# Tuning a minibinder along the edge of a thioesterase sheet

The starting design is a 93-residue minibinder, modelled against a thioesterase family protein from Pseudonocardiaceae.

Target: MTPPCRPLVEMPLRVRYHECDGQGIVFNAHYLAYVDMASFEVEKALFGSHEAFLATGIDVVVAESNLRYRAPCRYDDDLVVSVFLTHLGTTSMIYEAEIRRGGKLTTEAKIRYVFIDPVTLRKTEPPAAVRDAYAAHLPAPTAS

Starting design: GSYRRRENGITMRVRPRGTKDENGKYKNVEVEVNIRNEYFPDFPEFDFEDEEFESDAEEREFLDFASRLYFGRPMPFRSAEEFMEAFARRFRQ

A model of the two together, with the target as the first chain:
């Protein structure tokens, strides 16, 4: 389960026919796409748009994704993808995502992003304004 | 028992995971997919909390899902133990 904090976003989506196999079950690759879509919603929520995010002089790339599938999603299901920021490092961060169908947890994900310079494509520290925007959404420290 | 594929600097690993109770019976099983970009150095592994099946019906729903995913069809698994054994036989490394 995620730490006790509010999600950065809750993105509703409905499973479409072409995202499913011949038995109506969503293909694995589409779960990653759902999380990626929700990640753009985070940028919109924090910075107004993906373009505004890039205009700060920073971009991100996925370094690692880990998904745990617990139950299927089917054609025409109404899902909610919730994204939490659980770690903010010097050049990286971790989103945790939950995909729920009617409140039931079907998929958990953890995605590690690395901040990069959009010109050189090398790992870099984000600008202070970007770091501060993310840091405002970290869960409270557990030590107190 | 896991399945691993490497392509274009990306490593993908797919495995069922489960934990057992004090009697050796699986109290949960899940499917884990890990996708890593090999350009970035090793990071610590992610930490997930284990969750138990809440009912026999939930276990059966998962087994139906997992059999379709890994065997391409419904399989008559009656327990998580049967699924884990079948997976190990089919997907030995």
């Amino acid at each position: 389960m995620t730490p006790p904090c509010r999600p950065l976003v809750e993105m509703p989506l409905r499973v479409r026919y072409h995202e499913c196999d011949g038995q109506g079950i969503v293909f694995n690759a589409h779960y990653l796409a759902y999380v990626d879509m929700a990640s753009f919603e985070v940028e919109k929520a924090l910075f107004g748009s993906h373009e505004a995010f890039l205009a700060t002089g920073i971009d991100v790339v996925v370094a690692e994704s880990n998904l745990r599938y617990r139950a299927p999603c089917r054609y025409d299901d109404d899902l909610v993808v919730s994204v939490f920021l659980t770690h903010l490092g010097t050049t990286s961060m971790i989103y945790e995502a939950e995909i729920r169908r009617g409140g039931k947890l079907t998929t958990e994900a953890k995605i590690r992003y690395v901040f990069i310079d959009p010109v050189t494509l090398r790992k870099t520290e984000p600008p202070a304004a970007v770091r501060d925007a993310y840091a405002a959404h970290l869960p409270a420290p557990t030590a107190s | 028992g896991s399945y691993r594929r490497r392509e274009n600097g990306i490593t993908m690993r797919v495995r069922p995971r489960g934990t057992k109770d004090e009697n050796g019976k699986y109290k949960n099983v899940e499917v884990e997919v890990n996708i890593r970009n090999e350009y970035f150095p090793d990071f610590p592994e992610f930490d997930f909390e284990d969750e138990e099946f809440e009912s026999d019906a939930e276990e059966r729903e998962f087994l139906d899902f997992a059999s379709r995913l890994y065997f391409g069809r419904p399989m008559p698994f009656r327990s998580a133990e049967e699924f884990m054994e079948a997976f190990a036989r089919r997907f030995r490394q």

The binder's third strand lies alongside a target strand, with V31, V33, I35 and N37 making backbone hydrogen bonds to target Y69, L67, S65 and A63. The following loop lays F40, F43 and F46 on the target's sheet, and the first helix reaches target P72 and Q23.

All structures and binding effects here come from computation, not experiment. Each step makes one or more substitutions in the reference, the best design so far. Residues belong to the binder unless marked as the target's.

## 1. What does E30R+E58Q do?

E30, on the pairing strand, forms salt bridges with target R68 and R70. Helix residue E58 grazes target K104.

Prediction: Affinity is about level. R30 still rests against target R68 but puts positive charge near target R70, while Q58 has no lasting contact. These salt bridges appear dispensable.

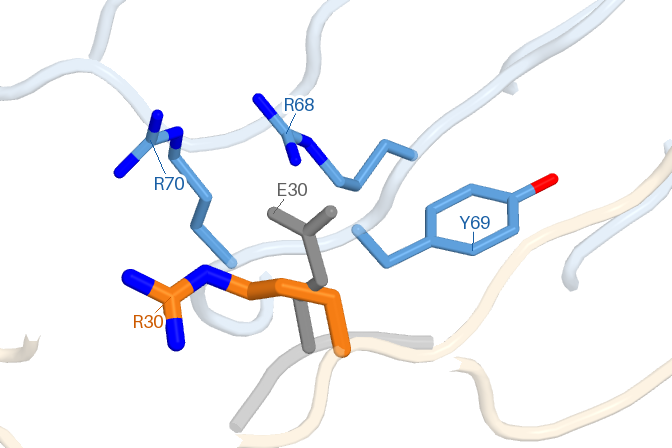
E30R beside target R68, Y69 and R70, with the old side chain gray, the new one orange and target residues blue. These views use one predicted model apiece and draw its polar contacts as dashes; the discussion ignores those that don't recur across predictions.

## 2. How does E32K fare?

Further along the strand, E32 hydrogen-bonds to target N66 and forms a salt bridge with target R68.

Prediction: The design underperforms in silico. It can no longer be placed confidently on the target, so its contacts are unknown. Repulsion between lysine and target R68 is a plausible cause.

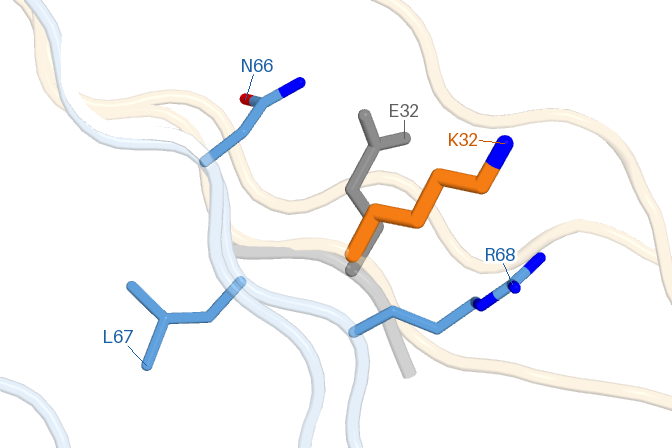
E32K with target N66, L67 and R68.

## 3. What comes of R17I+E51M+L69I?

R17, on the second strand, leans on the like-charged target R68. Loop residue E51 pairs with target R70, and helix residue L69 brushes target N28.

Prediction: Little changes. I17 lets go of the target, M51 touches target R70 without a salt bridge, and I69 meets target Y69. Small gains and losses may cancel.

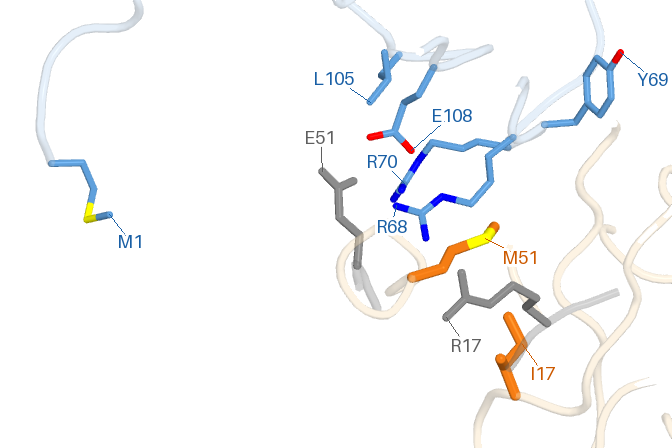
E51M and R17I near target R68, Y69, R70 and E108.

## 4. What happens with R36G?

R36 sits in the pairing strand and forms a salt bridge with target E64.

Prediction: Predicted affinity decreases, and no reliable binding pose emerges. Glycine removes the side chain and makes the backbone more flexible, which may loosen the strand.

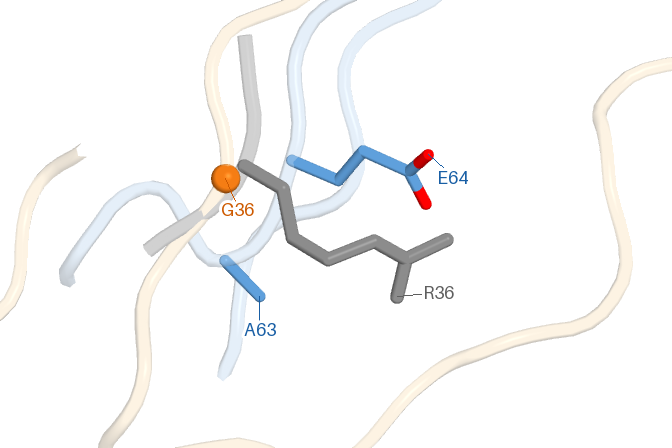
R36G with target A63 and E64.

## 5. How does R36Y+D64Y+R68N compare?

R36 pairs with target E64. In the first helix, D64 skims target R74 and R68 hydrogen-bonds to target Q23.

Prediction: The design keeps pace with the reference. Y36 lies against target E64, Y64 reaches target I25, and N68 hydrogen-bonds to target D21. Position 36 may need a strand-friendly side chain more than a charge.

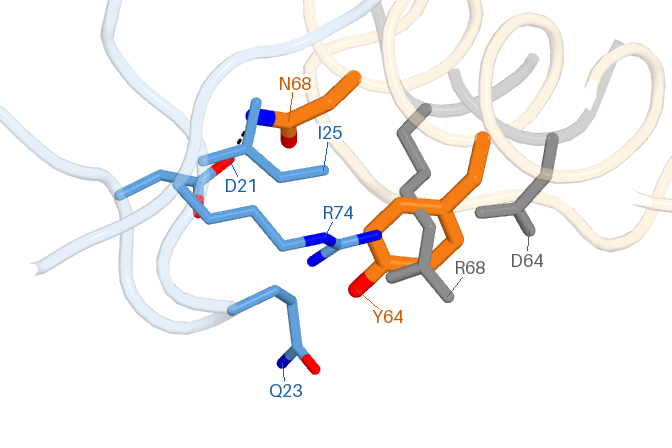
R68N and D64Y near target D21, Q23, I25 and R74.

## 6. What is the effect of E30Q+V31I?

E30 pairs with target R68 and R70, while V31 touches target Y69 and bonds to its backbone.

Prediction: Computed affinity holds steady. Q30 makes only glancing contact, and I31 does what valine did. Again, the charge at position 30 looks optional.

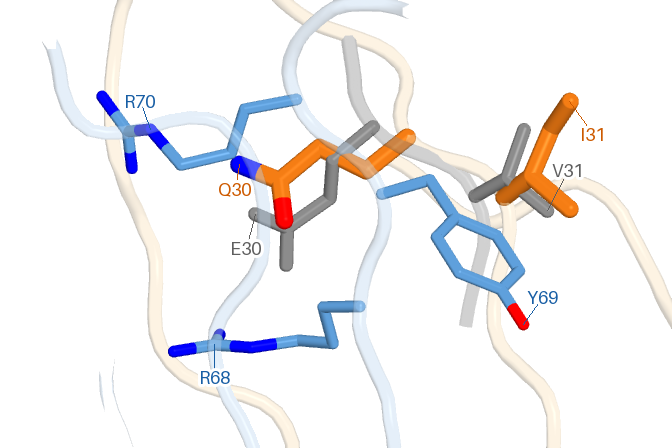
V31I and E30Q beside target R68, Y69 and R70.

## 7. Where does L69T lead?

L69, in the first helix, makes only faint contact with target N28.

Prediction: Predicted affinity increases, and L69T enters the reference. The binder shifts: T69 settles against target P72, D42 gains a salt bridge with target K123, and F43 packs on that same lysine. The small, polar threonine may allow a better overall seating than leucine or the isoleucine of step 3.

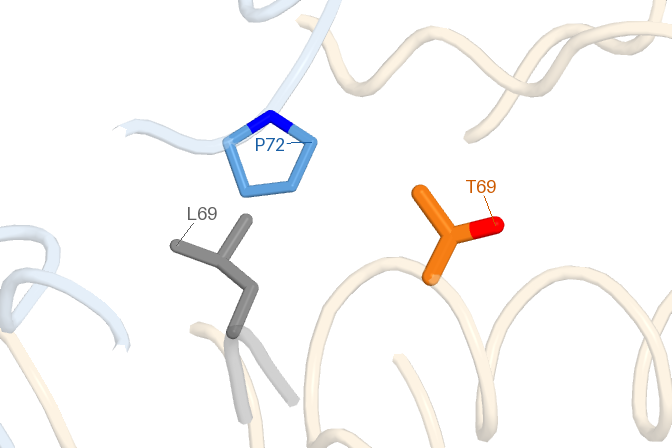
L69T with target P72, the old binder overlaid on the new pose.

## 8. What does N37L+F46H+G72Y bring?

N37 pairs with the backbone of target A63. F46 nestles among target E64, S65, N66, I94, K110, I111 and R112, while loop residue G72 grazes target I25.

Prediction: This combination underperforms in silico. L37 keeps the pairing and Y72 reaches target I25 and R74, but H46 contacts only target N66. The smaller, more polar histidine probably fills the pocket poorly, though its effect is not isolated.

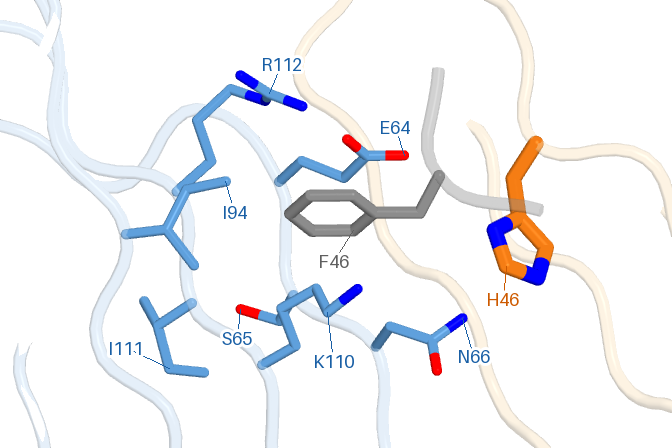
F46H among target N66, I94, K110, I111 and R112.

## 9. What about N37M?

N37, at the end of the pairing strand, rests on target A63 and bonds to its backbone.

Prediction: There is no clear difference. M37 preserves both interactions, suggesting that the backbone does most of the work here.

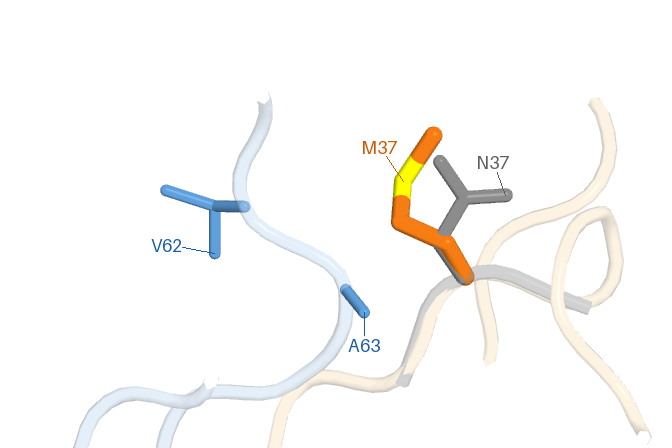
N37M with target V62 and A63.

## 10. How does R15S+F43E+Y70F perform?

R15, on the second strand, has no regular target contact. F43 covers target S92, R112, V114 and K123, and helix residue Y70 hydrogen-bonds to the backbone of target Y69.

Prediction: The trio outperforms the reference in silico and replaces it. E43 still touches target R112 and V114 and forms a salt bridge with target K123. F70 lies against target Y69, R70 and A71, while S15 stays clear. Either the charge pairing or the nonpolar packing could help, but the credit cannot be divided.

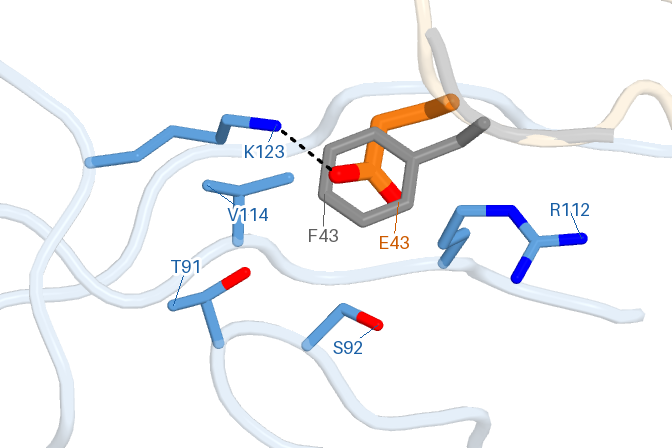
F43E near target S92, R112, V114 and K123.

## 11. What follows from D42E+E43F?

Loop neighbours D42 and E43 both form salt bridges with target K123. E43 also touches target R112 and V114.

Prediction: The two designs come out about even, so the reference stays. E42 keeps its salt bridge and F43 recovers its earlier packing. The site seems to accept either an acid or a ring at position 43, so F43E may not explain the previous gain.

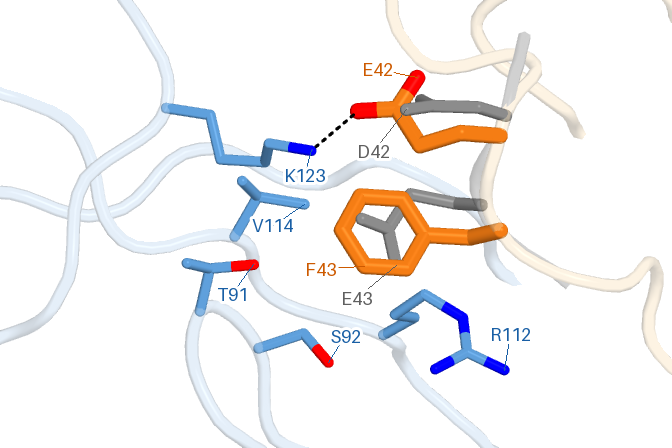
E43F and D42E near target S92, R112, V114 and K123.

## 12. What does E32I+E58D change?

E32 hydrogen-bonds to target N66 and pairs with target R68. E58 makes no sustained contact.

Prediction: Modelled affinity increases, and both substitutions are carried forward. I32 packs against target R68, N34 picks up a hydrogen bond to target N66, and D58 remains off the target. Isoleucine favors strands and avoids the positive charge of lysine, which may explain the contrast with step 2. A contribution from D58 cannot be excluded.

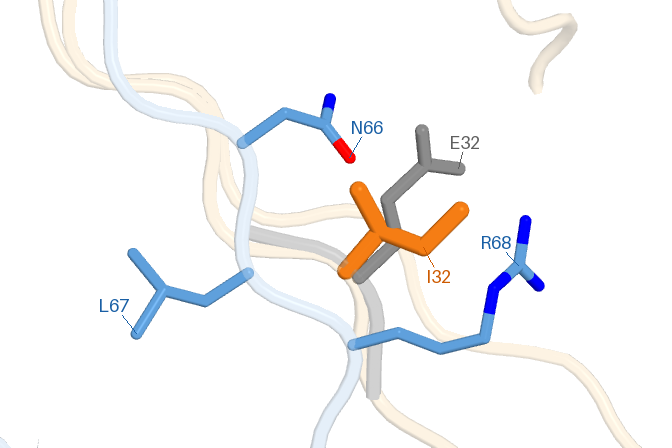
E32I with target N66, L67 and R68.

## 13. How does M12L+P41S+F91L turn out?

Neither M12, on the second strand, nor loop residue P41 holds onto the target. F91, in the second helix, sits against target N28, A29 and Y69.

Prediction: Expected affinity decreases. L91 retains only target N28. L12 stays clear and S41 bonds to the backbone of target A63, but E43 loses its salt bridge. Reduced packing at 91 or a looser loop without proline could be responsible.

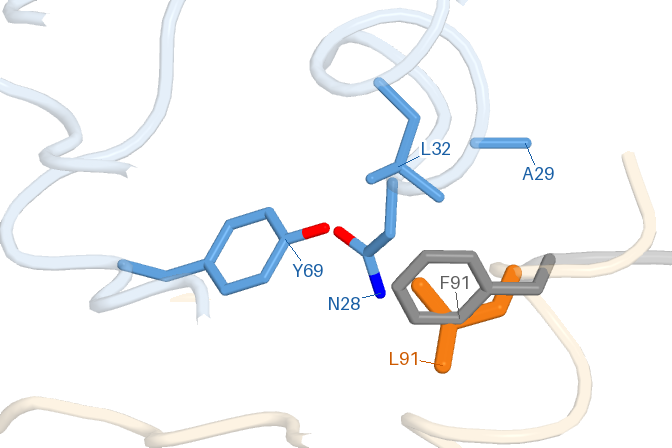
F91L near target N28, A29, L32 and Y69.

## 14. What results from F40I+E43Y+P44G?

F40 spans target V61, A63, V114, I116 and K123. E43 pairs with target K123, and P44 packs on target R112 and bonds to it through the backbone.

Prediction: In silico, the variant underperforms. I40 no longer reaches target I116 or K123, Y43 trades the salt bridge for a hydrogen bond to target T91, and G44 keeps only the backbone bond. Thinner hydrophobic coverage and a floppier loop may both contribute.

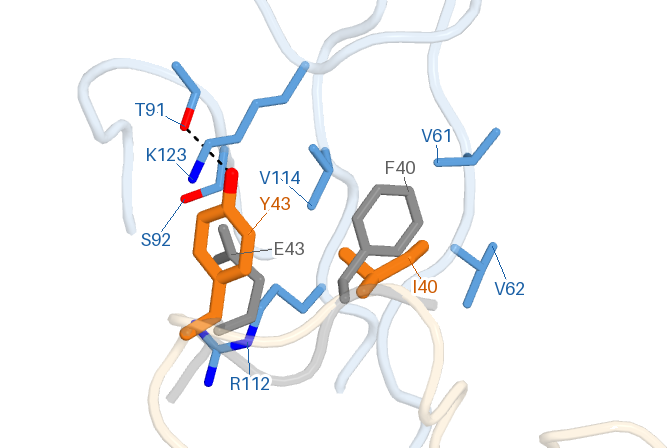
E43Y and F40I near target V61, T91, R112, V114 and K123.

## 15. What happens with E43Q+F46Q+F91W?

E43 pairs with target K123, F46 occupies the pocket by target I94 and I111, and F91 touches target N28, A29 and Y69.

Prediction: Predicted affinity decreases sharply. Q43 swaps the salt bridge for a hydrogen bond to target R112, and Q46 contacts only target E64 and N66. W91 extends to target L32 and L67, though extra contact need not mean better fit. As in step 8, the vacated pocket is a likely cause, but not an isolated one.

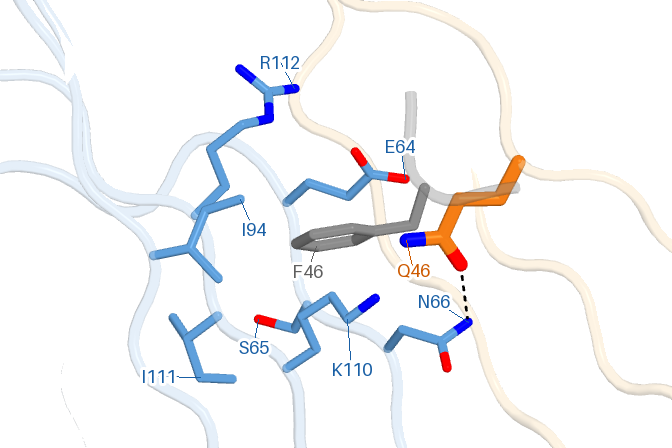
F46Q among target E64, N66, I94, K110 and R112.

## 16. What does M12L do alone?

M12, on the second strand, has no persistent contact with the target.

Prediction: Computed affinity is essentially unchanged, and L12 also stays out of the interface. That points to P41S, F91L or both for the loss in step 13.

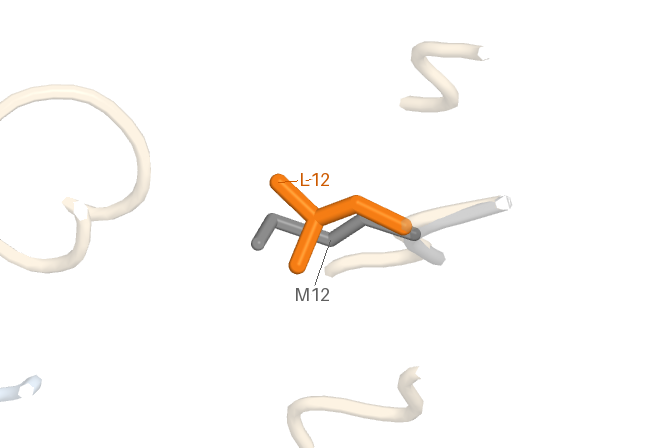
M12L, with no target residue near enough to draw.

## 17. How does R36I fare?

R36 lies against target E64 and forms a salt bridge with it.

Prediction: The variant roughly matches the reference, which stays. I36 packs on target E64 without any charge. Together with the tyrosine and glycine results, this suggests that side-chain packing or strand stability matters more than the salt bridge.

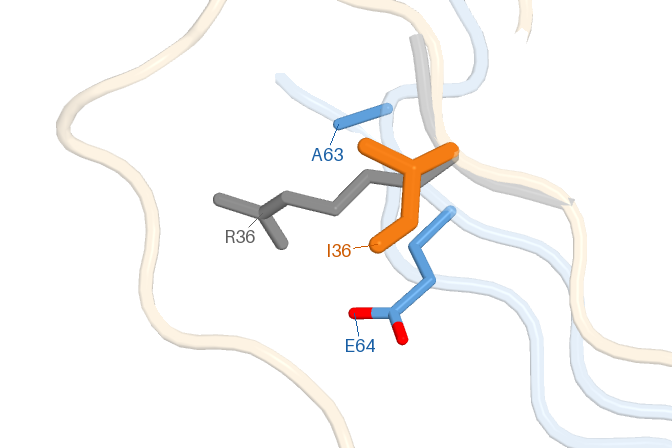
R36I with target A63 and E64.

## What this target wants

The best design comes from step 12 and carries R15S+E32I+F43E+E58D+L69T+Y70F. It far outperforms the start in silico, with a confidently predicted interface.

Final design: GSYRRRENGITMRVSPRGTKDENGKYKNVEVIVNIRNEYFPDEPEFDFEDEEFESDADEREFLDFASRTFFGRPMPFRSAEEFMEAFARRFRQ

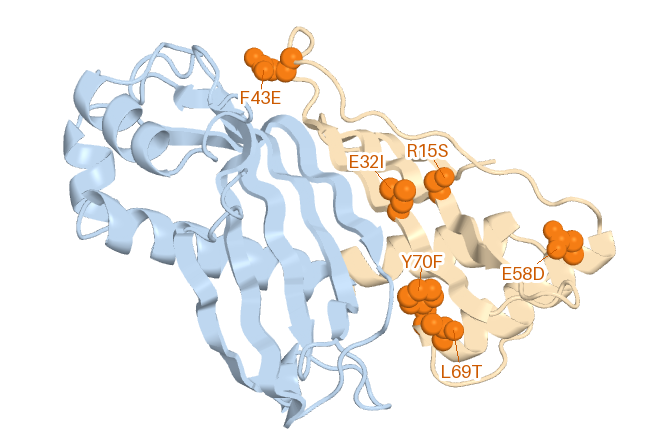
The final complex, with the target pale blue, the binder pale orange and side chains that differ from the start as orange spheres.

The predictions favor a firm strand at positions 31 to 37, paired with the target's backbone from Y69 to A63. Isoleucine suits position 32, while arginine, isoleucine or tyrosine can serve at 36. The salt bridges at 30, 32 and 36 appear replaceable.

They also favor phenylalanine at 40 over target V61, V114 and I116, at 46 beside target I94 and I111, and at 91 against target N28, A29 and Y69. Every design replacing one of these rings does worse in silico, though always with other substitutions present. Threonine is favored at 69, phenylalanine fits at 70, and either glutamate or phenylalanine can face target K123 from 43.

The models argue against lysine at 32 and glycine at 36 and, more tentatively, against polar side chains at 46, smaller ones at 40 or 91, and removing the loop prolines at 41 and 44.